# Designing a nanobody against a bacterial cupin domain-containing protein

Target, a cupin domain-containing protein from bacteria: MADARVAPDNTPSMDLRGIPFQPTRHHGVAIHFYYSDRERGHAAVMIKMAPGSSYPRHRHKGAEELLILQGGYRDELGEHRAGEFVRYEDGSTHHPVALPGEDCVFFAIAQEGIELL

Starting nanobody (both chains are numbered sequentially, with no antibody scheme): QVKLEESGGGLVQAGGSLRLSCAASERTLSNSAAAWFRQAPGAEREFVAVIFRLGGFTYYADSVKGRFTISRDNAKVTVYLQMNNLKREDTAVYFCAVAKFPDGKKPSRSFQYWGQGTQVTVSS

All structures and binding effects here are computed rather than measured, and they may be mistaken.

## CDR2 and its neighbours on the target's strands

Does G56->H + F57->K in the binder compromise recognition of the target?

Result: Yes, predicted recognition is compromised, and the starting design remains the incumbent, the best so far. In CDR2, G56 has no steady contact, while F57 lies against target Y35, A44 and I109. The mutant cannot be placed with confidence, so neither substitution can be singled out.

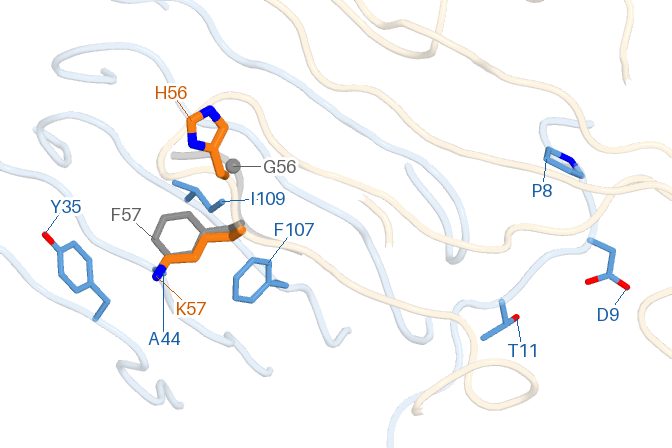
G56->H + F57->K near target Y35, A44 and I109, with old side chains in gray, new ones in orange and target residues in blue. Dashes in these pictures mark polar contacts in a single prediction; the text goes by what most predictions agree on, which may be fewer bonds.

What does F57->M + S108->I do to the interaction with the target?

Result: It loosens the predicted interaction, and the incumbent stays. Methionine keeps position 57 hydrophobic but removes the ring. Isoleucine adds branched bulk in CDR3, where S108 only grazes target V86 and R87. Crowding there is possible, but no reliable pose emerges to show it.

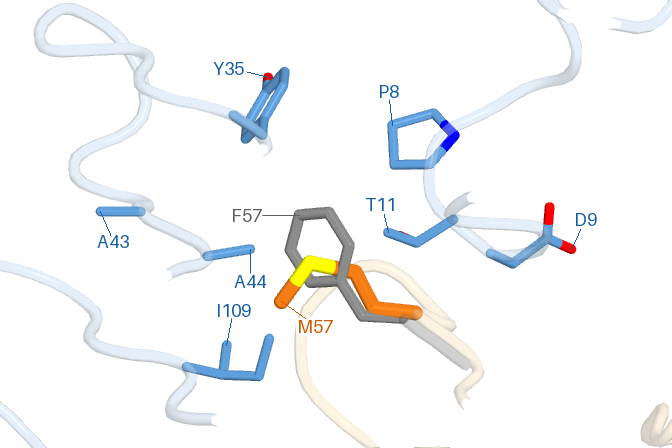
F57->M near target Y35, A44 and I109, with the mutant laid onto the earlier design's pose.

Does L54->I + S108->G disrupt the binder's association with the target?

Result: No, association is promoted in the model, and this mutant becomes the incumbent. Like the leucine, I54 in CDR2 rests against target A63, E64, E65, I109 and Q111 and keeps a backbone hydrogen bond to E65. G108 only brushes target F85, V86 and R87. Binder F37 gains target P12, while binder V50 eases off L67. Such similar contacts do not explain the gain, and the two substitutions share the credit.

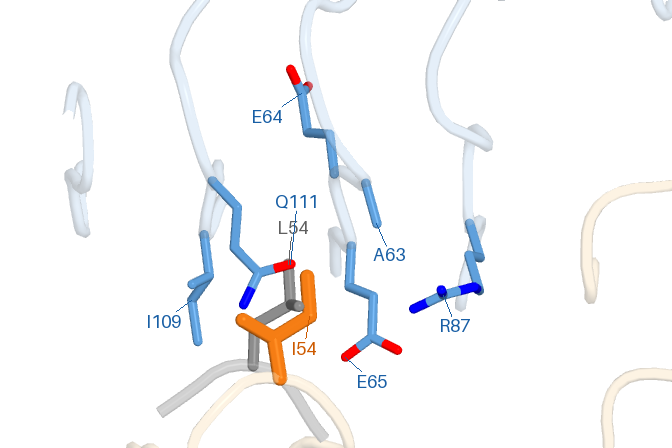
L54->I among target A63, E64, E65, I109 and Q111.

Suppose someone swaps in F52->Y + G108->K. Is that an upgrade for binding?

Result: No, it is a large predicted downgrade. F52, in CDR2, nestles among target E65, L66, F85, F107 and I109. Tyrosine brings a hydroxyl to this mostly hydrophobic patch, and lysine puts a long, positive side chain near target R87. Either could be costly, but the mutant has no dependable pose to tell them apart.

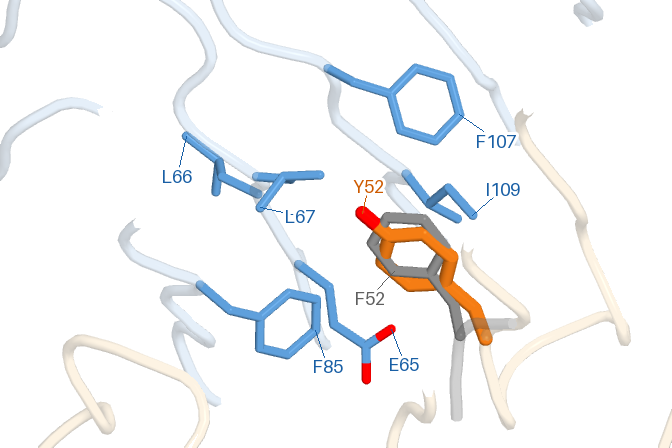
F52->Y beside target E65, L66, L67, F85, F107 and I109.

Will F52->K + I54->K let the binder engage the target more strongly?

Result: No, far less strongly, according to the prediction. Target E64 and E65 might seem to invite lysines, but the incumbent meets them through close packing and a backbone hydrogen bond. Both replaced residues also cover target I109. The model settles on no pose, plausibly because two charges suit this surface poorly.

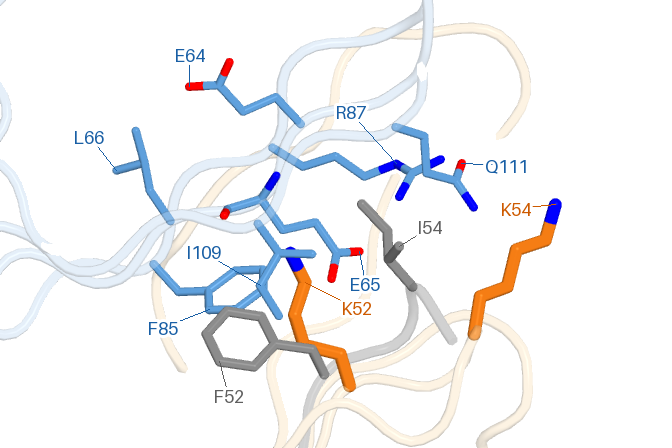
F52->K + I54->K near target E64, E65, F85 and I109, with the mutant laid onto the earlier design's pose.

Does V50->F + F52->I compromise recognition of the target?

Result: Yes, predicted recognition is severely compromised. The pair moves the aromatic ring from position 52 to position 50, where valine only skims target L67, and the placement becomes uncertain. Hydrophobicity alone is apparently not enough. Every mutant that replaces F52 fares much worse, suggesting that its shape matters, though each carries a second substitution.

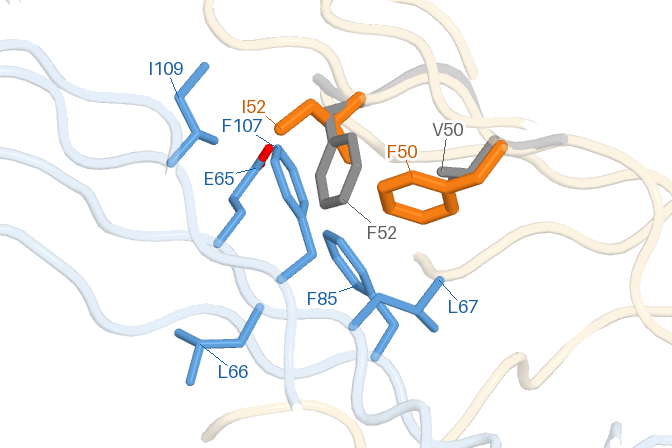
V50->F + F52->I beside target L67, F85, F107 and I109.

## CDR1, CDR3 and the surface around target F85

What does A33->P do to the interaction with the target?

Result: It tightens the predicted interaction, giving a new incumbent. Both alanine and proline at this CDR1 position sit against target F85. The pose shifts: binder V50 regains target L67 and binder Y59 trades M14 for L69, while binder F37 and R53 lose their packing with P12 and R87. This lone substitution earns the credit, perhaps because proline stiffens the backbone and offers more nonpolar surface to the aromatic ring.

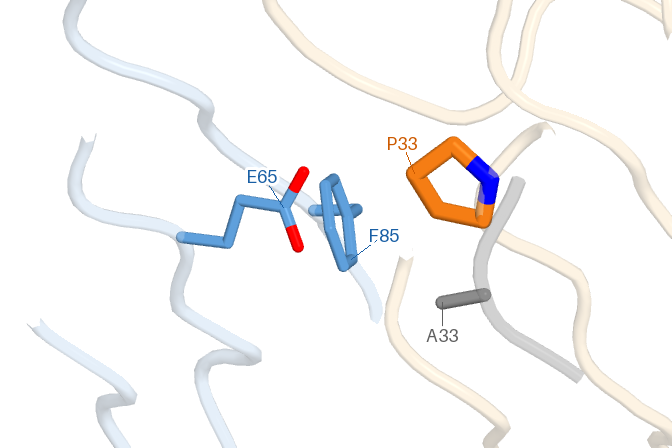
A33->P beside target F85 and E65.

Does R109->Y + S110->G disrupt the binder's association with the target?

Result: No, predicted association is about the same, so the incumbent stays. Binder R109, in CDR3, leans on target L77 and hydrogen-bonds to its backbone. In a shifted pose, the tyrosine meets target H80, E84 and V86 instead. G110 keeps the serine's backbone-to-backbone hydrogen bond with target F85, which needs no side chain. The binder also picks up target N10, P12 and M14, so gains may simply offset losses.

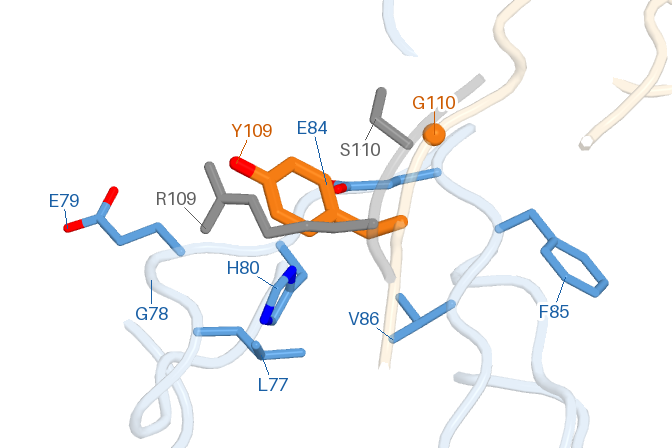
R109->Y + S110->G near target L77, H80, E84, F85 and V86.

Suppose someone swaps in F57->K + R109->I. Is that an upgrade for binding?

Result: Yes, a predicted upgrade, and both substitutions carry forward. K57 gives up target A44 and only grazes target I109. The binder's new I109 loses the hydrogen bond to target L77 and hardly reaches it.

The benefit may come from the accompanying shift in pose. Binder A35 now meets target F85, and binder F37 meets P12 and L67. Binder Y59 leaves M46 and L69, but a like-charge encounter between binder D62 and target D15 also disappears. Lysine at 57 is thus tolerated here, so it need not be the cause of the first mutant's decline.

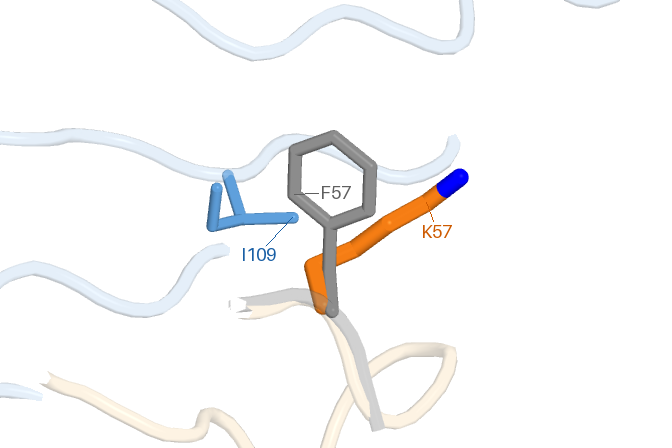
F57->K near target I109, with the old binder laid onto the new pose.

Will K57->F + Q112->T let the binder engage the target more strongly?

Result: Yes, more strongly in the prediction, and this mutant takes over as incumbent. The restored F57 again covers target A44 and I109. In CDR3, T112 keeps the glutamine's packing with target E84 and its hydrogen bond to the F85 backbone, but drops the one to G83.

Binder Y59 exchanges target I109 for M14 and a hydrogen bond to Y34. Binder S110 bonds to the target R87 backbone as G108 lets go of it, and binder F37 loses L67. Renewed hydrophobic cover may help, but neither substitution is tested alone.

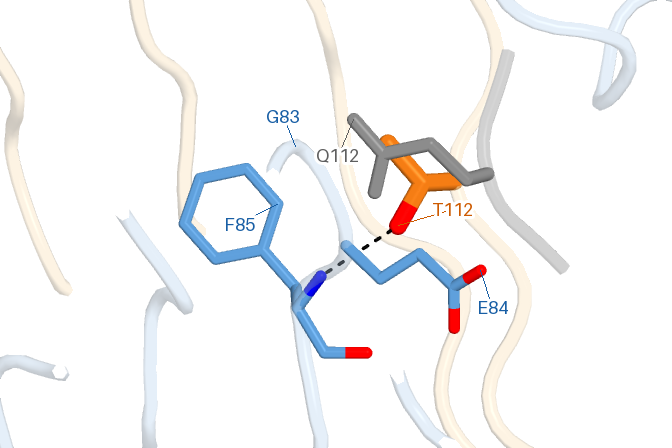
Q112->T beside target G83, E84 and F85.

## The rim and the target's N-terminal loop

Does F57->A + Y113->L compromise recognition of the target?

Result: No, predicted recognition is essentially unaffected, and the incumbent is kept. A57 makes no lasting contact, while L113 in CDR3 touches target A4 as the tyrosine does. Binder Y59 moves from target M14 and its Y34 hydrogen bond onto I109, possibly covering for the missing ring, and binder F101 loses E65. F57 appears dispensable in this setting.

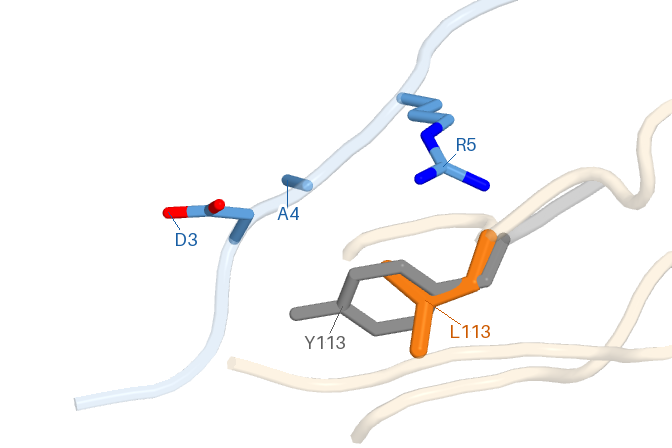
Y113->L beside target D3, A4 and R5.

What does G55->V + F111->E do to the interaction with the target?

Result: Nothing notable; the predicted interaction holds, as does the incumbent. Neither G55 in CDR2 nor F111 in CDR3 has a steady contact beforehand. V55 now reaches target H42, and E111 forms a salt bridge with target R5. The additions bring no net gain, perhaps because a charge pair on an exposed loop must compete with water.

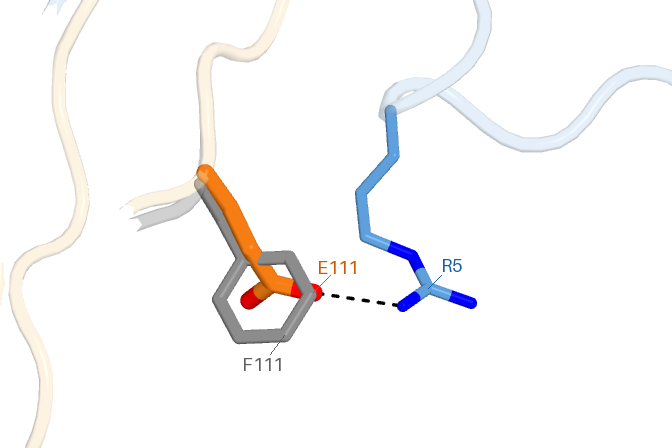
F111->E beside target R5.

Does Y59->N disrupt the binder's association with the target?

Result: No, association is about unchanged in the model, and Y59 is retained. This CDR2 tyrosine contacts target M14, Y34 and F107 and hydrogen-bonds to Y34. The smaller asparagine still touches Y34 and F107 but loses M14 and the bond. Binder F37 regains target L67, while binder E44 loses a hydrogen bond to S13. Neither the ring nor its hydroxyl seems essential.

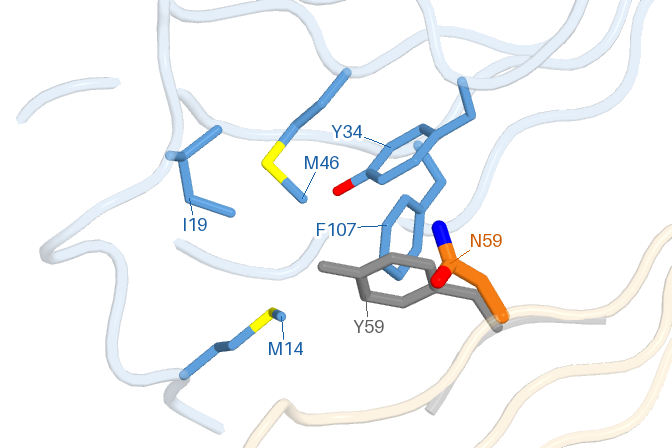
Y59->N among target M14, Y34, M46 and F107.

## CDR3 beside target R87

Suppose someone swaps in G108->M. Is that an upgrade for binding?

Result: No, it is a large predicted downgrade. Glycine only brushes target L77, whereas methionine presses on target F85 and makes a backbone-to-backbone hydrogen bond with R87. The pose shifts, bringing binder Y59 onto target L69 and binder F111 onto F85. It also breaks binder A35 from target F85, binder F37 from P12 and binder E44 from S13.

Bulk at 108 probably displaces a better arrangement, or costs the loop glycine's backbone freedom. Both readings fit the poorer mutants with isoleucine and lysine here.

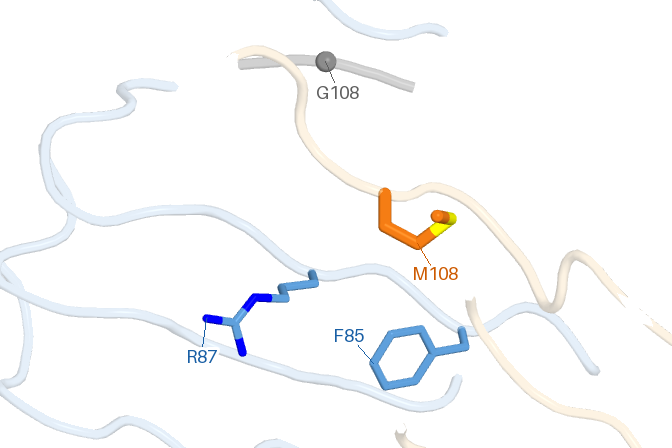
G108->M near target F85 and R87, with the old binder laid onto the new pose.

Will A34->I + S110->D let the binder engage the target more strongly?

Result: No, the model has it engaging far less strongly, with no trustworthy pose. A34, in CDR1, lightly touches target F85, while S110 lies against target V86 and hydrogen-bonds to the R87 backbone. Isoleucine may crowd the binder's own fold, and aspartate cannot donate a hydrogen bond as the serine hydroxyl can. Either substitution could be responsible.

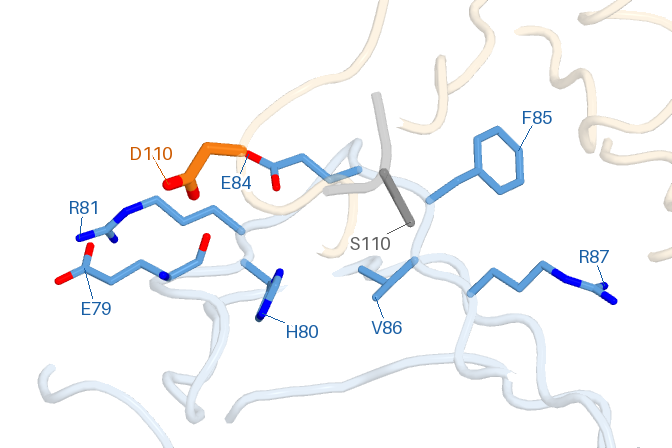
S110->D near target E84, F85, V86 and R87, with the mutant laid onto the earlier design's pose.

## The whole interface

The best design carries A33->P + L54->I + S108->G + R109->I + Q112->T, with F57 restored. Its modelled interface is confident, and it is predicted to bind far better than the starting design.

Final sequence: QVKLEESGGGLVQAGGSLRLSCAASERTLSNSPAAWFRQAPGAEREFVAVIFRIGGFTYYADSVKGRFTISRDNAKVTVYLQMNNLKREDTAVYFCAVAKFPDGKKPGISFTYWGQGTQVTVSS

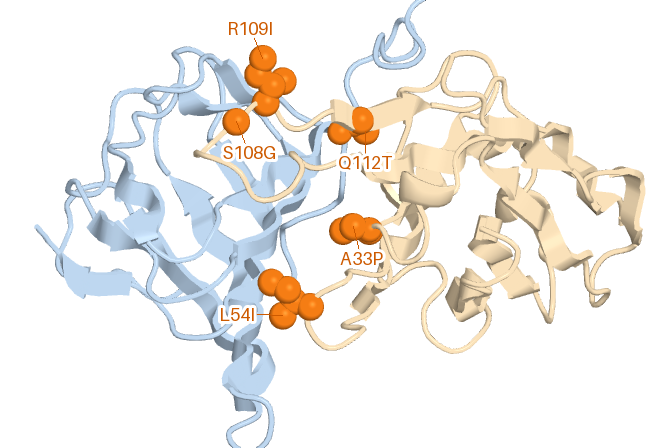
The final complex, with the target in pale blue, the binder in pale orange and side chains that differ from the start as orange spheres.

The predictions favor nonpolar cover over the target's strands. Target F85 is surrounded by binder P33, A35, V50, F52, A99 and F101, and proline at 33 is the one substitution that helps on its own. Phenylalanine at binder 52 spans target E65, L66, L67, F85, F107 and I109, with an aliphatic residue at 54 packing alongside and bonding to E65 through its backbone.

Around this core, the best design uses small hydroxyl side chains at binder 110 and 112 to bond with the target backbone at R87 and F85, although an earlier mutant tolerates glycine at 110. Framework F37, E44, R45 and F47 hold the target's N-terminal loop, and these go untested. Binder positions 55, 57, 59, 109, 111 and 113 appear more forgiving.

The predictions favor keeping binder 108 small, ideally glycine, and avoiding bulk there even when it adds contacts. On the weaker evidence of paired substitutions, they also argue against replacing F52, putting a charge at 54 or 110, or enlarging 34 or 50.